Client: My target is a Chitinophagaceae peptidase S24/S26A/S26B/S26C domain-containing protein, possibly just one domain of it: MESPNQKGLKDLEAVLGKPRSYIDAEDKIPGEQYYWFPNQGNSMNDGTAQSIPAGSLVLGRLLTINSIQDVPLHRPAVFIIDYTGEQFCLLKSACAIKTADNAATGSASPLLCLRSYNPDPGYEDLWVPFRHFNYIFVVERVRLPNGNEFVPVQKEIVR

My starting minibinder has 71 residues: MMTEEEFYEKMGKKYRKKFIEYFKRKGYEDEDDLEEAIKSALLKLARIYQKNPELALEYLLMIIQAHGNFQ

Here is the predicted structure of the unmutated complex.
């Protein structure tokens, strides 16, 4: 059973291509892997100060995840998800975990709820079995289309 | 449980607009290429549905709701 980050750097390069750049940022953690992801969607566009509109760049830090409990909740993240060889690259906020039953059902994958900040129809919560996640990047900085930047805060969306 | 043909027809009709949006976002601009991509995806989903309906519906939901953020 796969978990995020078990595939190693070669697999990430195959999914995303070679790392594009490390940012010149004073808050960069030495030894960590960072990507600027160009956001083309509106899933995290809710018109607030924490909105991530289409045309933004998001700075993601690759997480080392050993279990679903390592997933940061209630903040923006980039999720690379695989269904039968097709990769989905999503910008969402993980908002809930449904754990698998005990050892008697131990082959079942726990579920991670991916929530959009955008409340519009079509941006409903997406429950994804953890075994389908290849990589998770926490968003540490957003560069808006106008060039201004902000650091996302933890934001729980109640619905 | 739907047959393969029933799944193909029903889901293709119900979600046609979403499939178009999805494949256009992936870069399919030519009408014939777009239509072929949609048909191929629906056939794949319909075949998966026969063996594992939960997986097929999860995958379909991913296609119609994921709103691809990155290329």
């Amino acid at each position: 059973m796969e978990s995020p980050n078990q595939k190693g750097l070669k697999d990430l390069e195959a999914v995303l291509g070679k790392p594009r750049s490390y940012i010149d940022a004073e808050d960069k953690i030495p030894g960590e892997q960072y990507y600027w992801f160009p956001n083309q969607g509106n899933s995290m566009n809710d018109g607030t100060a924490q909105s991530i509109p289409a045309g933004s760049l998001v700075l993601g830090r690759l997480l080392t995840i050993n279990s679903i409990q390592d997933v940061p909740l209630h903040r923006p993240a980039v999720f690379i998800i695989d269904y039968t060889g097709e990769q989905f690259c999503l910008l969402k906020s993980a908002c809930a975990i449904k754990t698998a039953d005990n050892a008697a059902t131990g082959s079942a994958s726990p579920l991670l709820c991916l929530r959009s900040y955008n409340p519009d129809p079509g941006y409903e919560d997406l429950w994804v079995p953890f075994r389908h996640f290849n990589y998770i990047f926490v968003v540490e900085r957003v560069r808006l289309p106008n060039g201004n930047e902000f650091v996302p805060v933890q934001k729980e969306i109640v619905r | 449980m739907m047959t393969e043909e029933e799944f193909y027809e029903k889901m293709g009709k119900k979600y046609r607009k979403k499939f178009i949006e999805y494949f256009k976002r992936k870069g399919y601009e030519d009408e014939d290429d777009l239509e072929e991509a949609i048909k191929s995806a629906l056939l794949k989903l319909a075949r998966i549905y026969q063996k594992n309906p939960e997986l097929a519906l999860e995958y379909l939901l991913m296609i119609i709701q994921a709103h691809g953020n990155f290329q």

Where do they meet?

Consultant: The binder's third helix lies against the target's Y83, F88 and L90, its first helix reaches the target's E86, and its tail runs beside the target's N39 and C89. All structures and binding effects here are computed and would need experimental confirmation.

Client: How is the thermodynamic favourability of binding affected by M to Y at position 62, N to A at 69 and F to L at 70?

Consultant: It is predicted to drop sharply, so the parent sequence stays. Binder M62 packs against target F88, N69 hydrogen-bonds to target N39 and S43, and F70 rests among hydrophobic residues. The mutant has no reliable pose, leaving the cause uncertain.

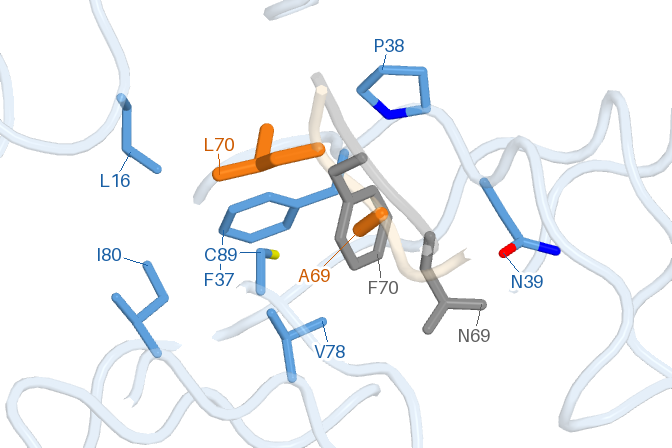
F to L at 70 and N to A at 69 near target F37, N39 and C89, with old side chains gray, new ones orange and target residues blue. The close-ups each come from a single predicted structure, whose polar contacts are dashed; the text follows the consensus of the predictions, so the two can differ.

Client: Could E to T at position 58, M to L at 62 and H to N at 67 weaken the interaction?

Consultant: Unlikely; they are predicted to strengthen it, and this becomes the parent sequence. The pose shifts. Binder T58 keeps target Y83, and L62 trades target I81 for L126. In the tail, N67 leaves target G122 and Y123 to hydrogen-bond with N39, Q40 and C89, partly taking over from binder N69. No replacement earns the credit alone.

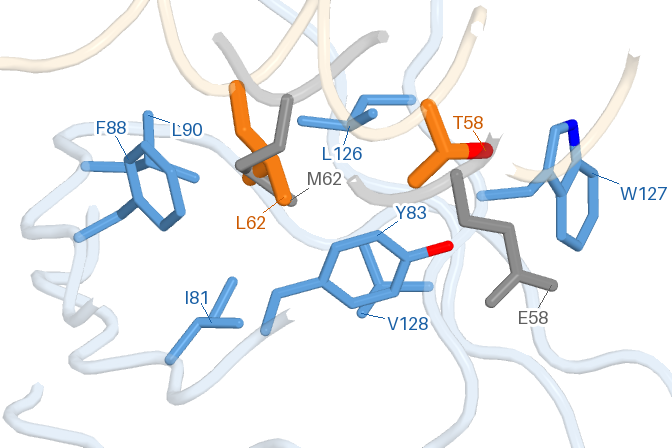
M to L at 62 and E to T at 58 near target Y83, F88 and L126.

Client: Could K to R at position 18 give the binder a tighter hold?

Consultant: Yes, the predicted hold is tighter, and R18 joins the parent sequence. On the first helix, lysine hydrogen-bonds to target Y123. Arginine packs against that residue and bonds to the backbone of target P121; its broad, flat tip may suit both jobs.

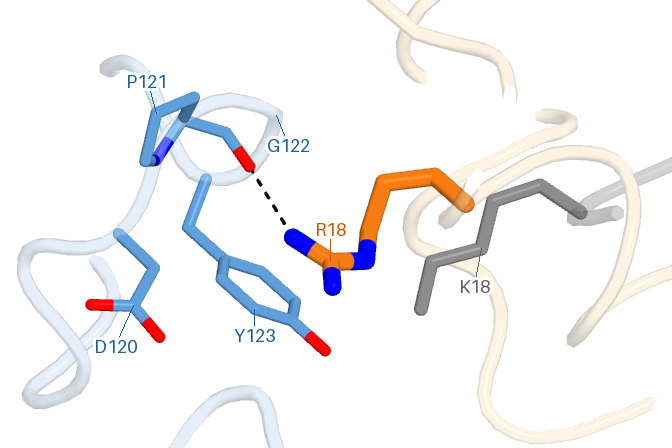
K to R at 18 near target P121 and Y123.

Client: How is binding favourability affected by Y to R at position 15 and Y to V at 59?

Consultant: It falls steeply in the prediction, so neither is kept. Binder R15 swaps packing on target G122 for a salt bridge with E124. On the third helix, V59 keeps target Y83 but loses F88 and the hydrogen bond to E86, which may outweigh that gain.

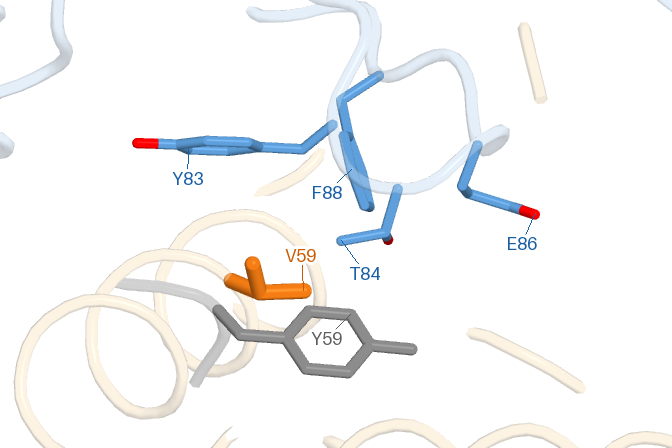
Y to V at 59 near target Y83, E86 and F88.

Client: Could F to T at position 70 weaken the interaction?

Consultant: Yes, it is predicted to, so F70 stays. In the parent sequence, this ring packs against target V15, I80, Q87 and C89. Threonine reaches only Q87 and F88, and is probably too small and polar for the hydrophobic patch.

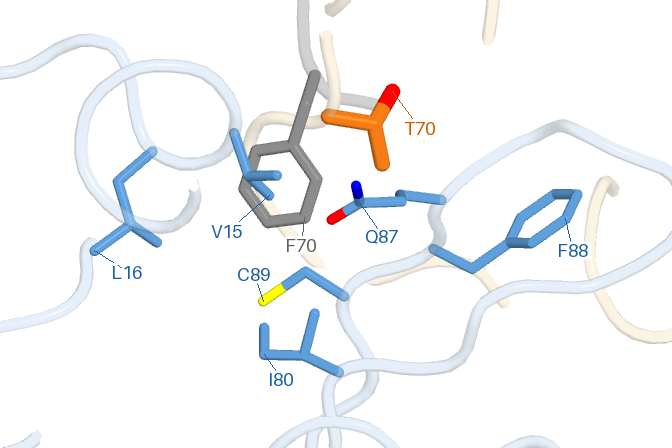
F to T at 70 near target V15, I80 and Q87.

Client: Could R to W at position 25, Q to N at 65 and G to A at 68 tighten the hold?

Consultant: No, a much looser hold is predicted, and the parent sequence stands. Binder W25 still meets target Q40, and A68 gains a backbone bond to target C89. The shorter N65 keeps target K92 but loses the backbone of G122 and E124, a plausible but unisolated cause.

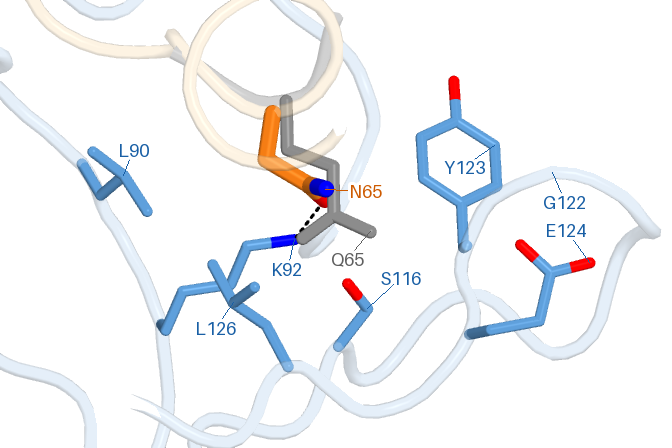
Q to N at 65 near target K92, G122 and E124.

Client: How is binding favourability affected by Y to V at position 59 alone?

Consultant: The computed drop is large, so Y59 stays. Valine again loses target E86 and F88, and binder I63 also comes off F88. This replacement suffices for a large loss, probably because tyrosine supplies both a ring for packing and a hydroxyl for E86.

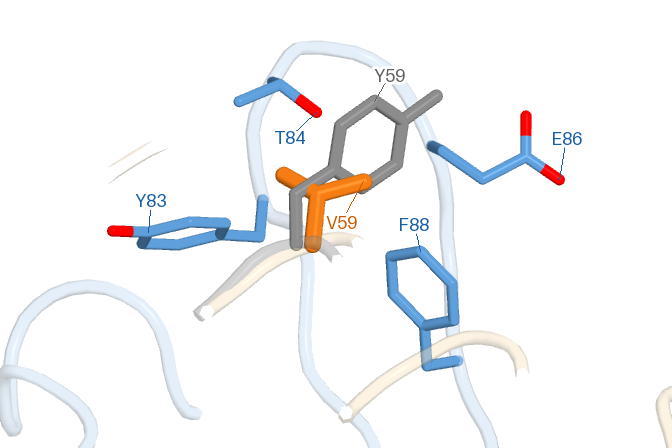
Y to V at 59 beside target Y83, T84, E86 and F88.

Client: Could R to N at position 18 and L to E at 61 weaken the interaction?

Consultant: Yes, greatly, by the prediction; neither is kept. The pose shifts, and binder N18 loses target P121 and Y123. Binder E61 still touches target L126, but puts a negative charge near the target's acidic E124 and D125. Either change could be responsible.

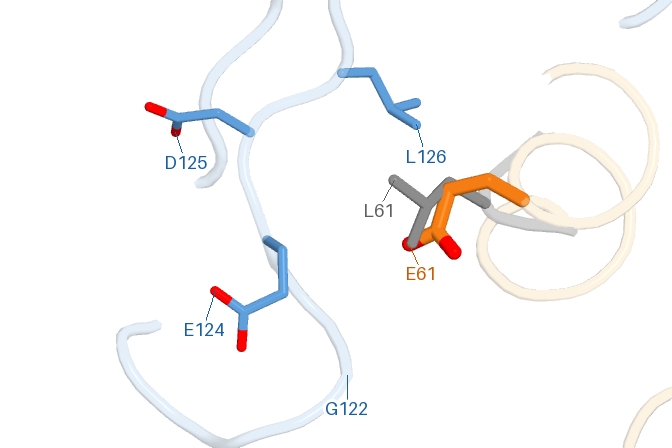
L to E at 61 near target E124, D125 and L126.

Client: Could I to W at position 63 and A to F at 66 tighten the hold?

Consultant: No, the modelled hold is far looser, so both are dropped. Binder F66 gains packing on target F88, which alanine only brushes, but W63 gives up isoleucine's packing there. Two added bulky side chains may crowd that surface.

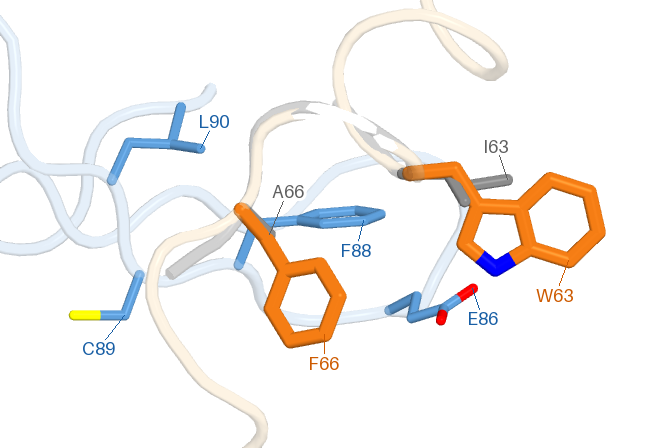
A to F at 66 and I to W at 63 near target F88 and L90.

Client: How is binding favourability affected by Y to G at position 15 and N to Q at 67?

Consultant: It is predicted to fall sharply, leaving the parent sequence unchanged. Binder G15 loses target G122, and glycine can destabilize a helix. Binder Q67 merely packs on target G41, losing the hydrogen bonds to N39, Q40, G41 and C89. It may be too long for this site.

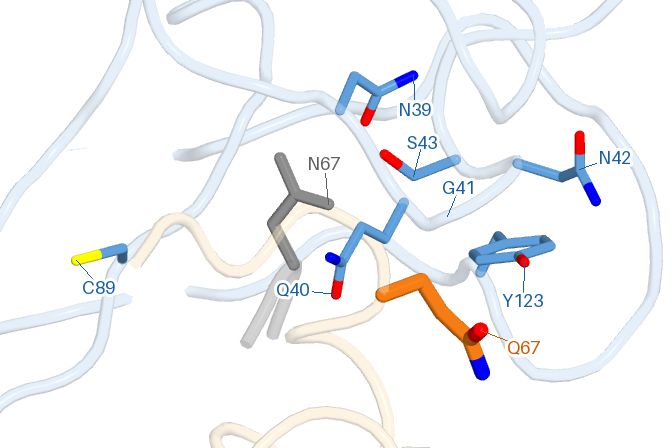
N to Q at 67 near target N39, G41 and C89.

Client: Could R to K at position 18 and F to Y at 70 weaken the interaction?

Consultant: Yes, weakening is expected, and neither is kept. Binder K18 undoes the earlier gain, losing target P121. Binder Y70 loses target I80 and C89 and only grazes V15; its hydroxyl may fit poorly there, though the two effects aren't separated.

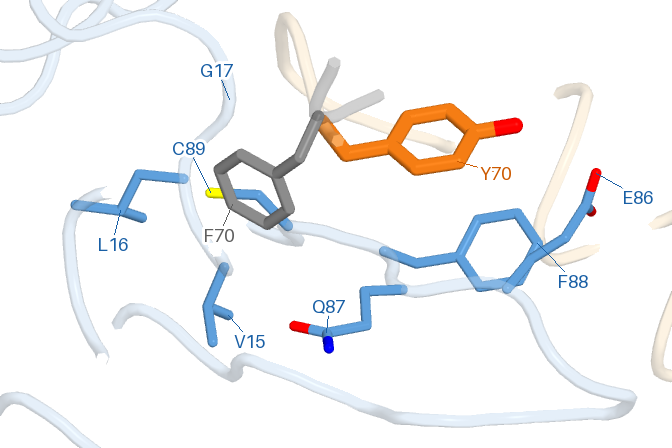
F to Y at 70 near target V15, L16 and Q87.

Client: Could L to K at position 55 and G to I at 68 tighten the hold?

Consultant: Yes, a tighter hold is predicted, making this the parent sequence. Both original residues hardly meet the target. Binder K55 now packs against target Y83 and T84. I68 reaches target F37, V78 and C89 and pairs with the C89 backbone, plausibly covering hydrophobic surface that glycine cannot. Either may contribute.

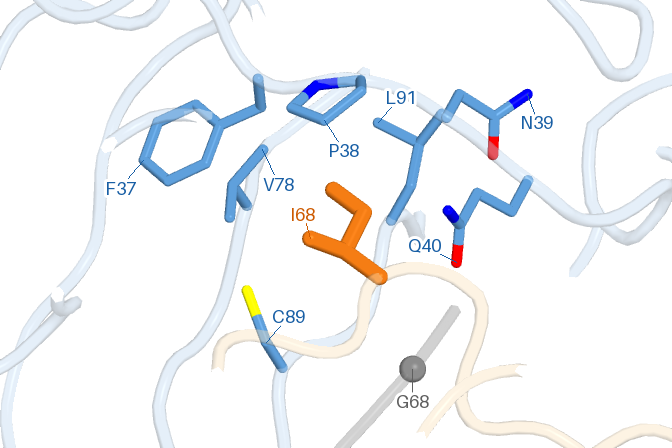
G to I at 68 near target F37, V78 and C89.

Client: How is binding favourability affected by I to N at position 48 and F to V at 70?

Consultant: It drops steeply in the prediction, so both are discarded. Binder V70 loses the ring's contacts with target L16, I80, Q87 and C89. On the second helix, I48 only skims target T84 and N48 makes no lasting contact, so any effect there may be indirect.

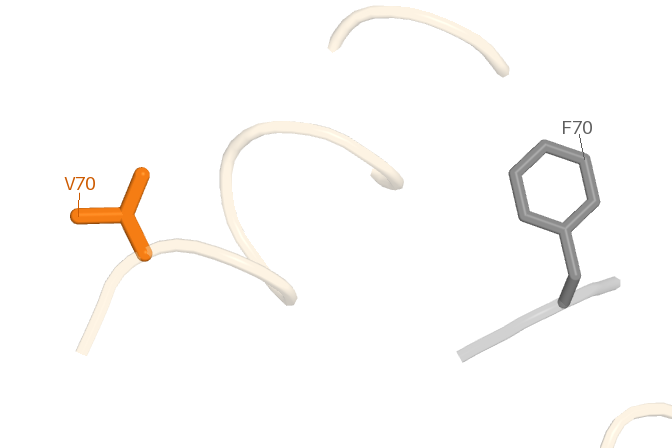
F to V at 70, with the old binder laid onto the new pose and no target residue close enough to draw.

Client: Could I to L at position 48, Y to T at 59 and I to A at 63 weaken the interaction?

Consultant: Yes, they are predicted to, and the parent sequence stays. Binder L48 loses a marginal contact. T59 and A63 scarcely reach target F88, and the bond from 59 to target E86 disappears, again suggesting that small side chains leave this surface uncovered.

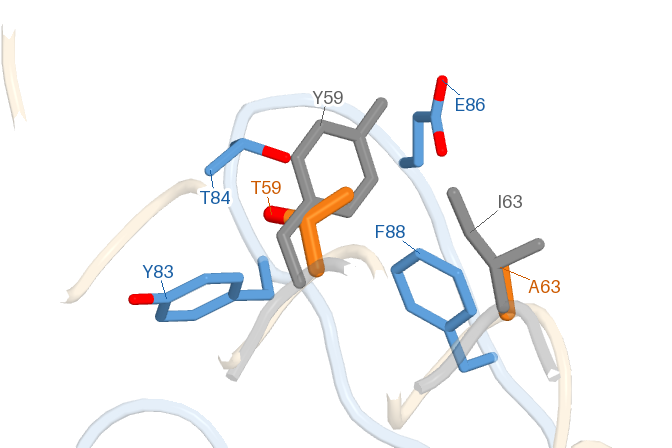
Y to T at 59 and I to A at 63 near target E86 and F88.

Client: Could K to Y at position 14, L to N at 61 and N to V at 69 tighten the hold?

Consultant: No, the predicted hold stays similar, so nothing is carried forward. Binder position 14 has no stable contact either way, N61 still touches target L126, and V69 adds a backbone bond to target Q40. Position 61 apparently need not be hydrophobic.

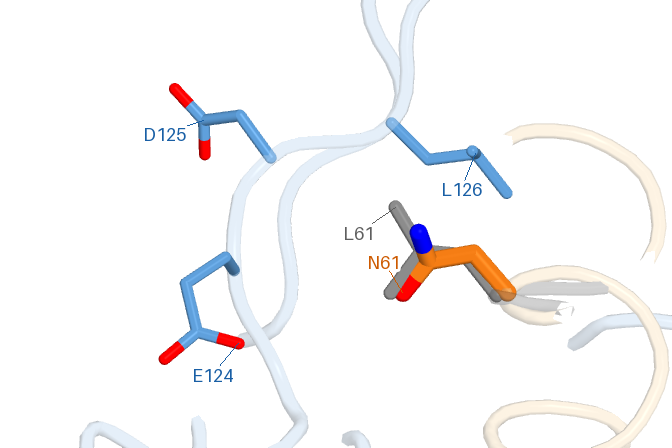
L to N at 61 near target E124, D125 and L126.

Client: How is binding favourability affected by L to M at position 62, I to E at 63 and I to V at 68?

Consultant: A large fall is predicted, and none is kept. Binder M62 trades target L90 for I81 and V128. E63 replaces packing on target F88 with a negative charge near E86, while V68 loses target F37 and V78. Repulsion and lost packing could both matter.

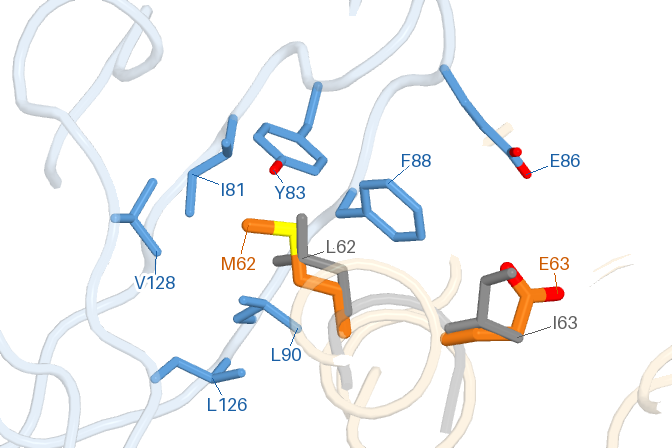
L to M at 62 and I to E at 63 near target E86, F88 and L90.

Client: Could R to F at position 18, R to E at 25 and K to Y at 55 weaken the interaction?

Consultant: Yes, the predicted weakening is large, so the parent sequence stays. Binder F18 loses target Y123, and E25 largely withdraws from target Q40. Y55 keeps its packing and adds a hydrogen bond to target T84, apparently without compensating.

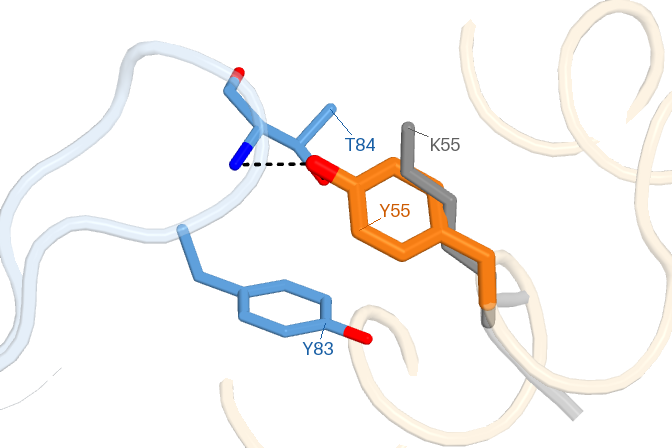
K to Y at 55 near target Y83 and T84.

Client: Which design comes out best?

Consultant: The twelfth mutant, carrying R18, K55, T58, L62, N67 and I68. It has a confidently modelled interface and is predicted to bind far better than the start: MMTEEEFYEKMGKKYRKRFIEYFKRKGYEDEDDLEEAIKSALLKLARIYQKNPEKALTYLLLIIQANINFQ

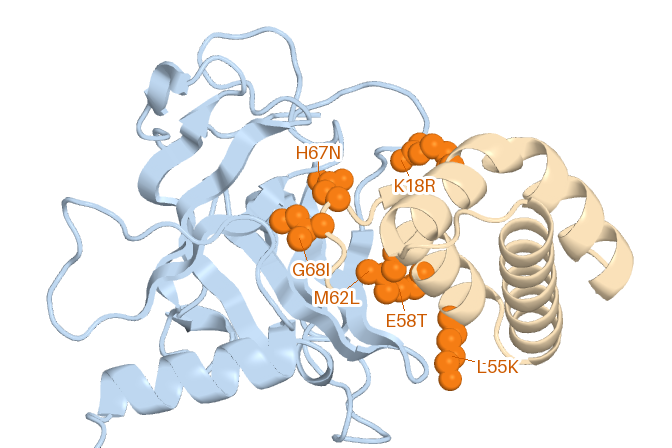
The final complex, with target pale blue, binder pale orange and side chains differing from the start as orange spheres.

Client: What does this target want from a binder?

Consultant: The predictions favor covering target Y83 and F88 with binder Y59, L62 and I63, with the tyrosine also bonding to target E86. In the tail, they favor asparagine at 67 for hydrogen bonds, isoleucine at 68 against target F37 and V78, and phenylalanine at 70 against target I80. Arginine at 18 and glutamine at 65 suit the target loop around Y123.

Single replacements support R18, Y59 and F70; the other preferences are inferred from combinations. Avoid small side chains at 59 and 70 and, more tentatively, added bulk at 63 and 66 or acidic residues facing the target's E86 and E124.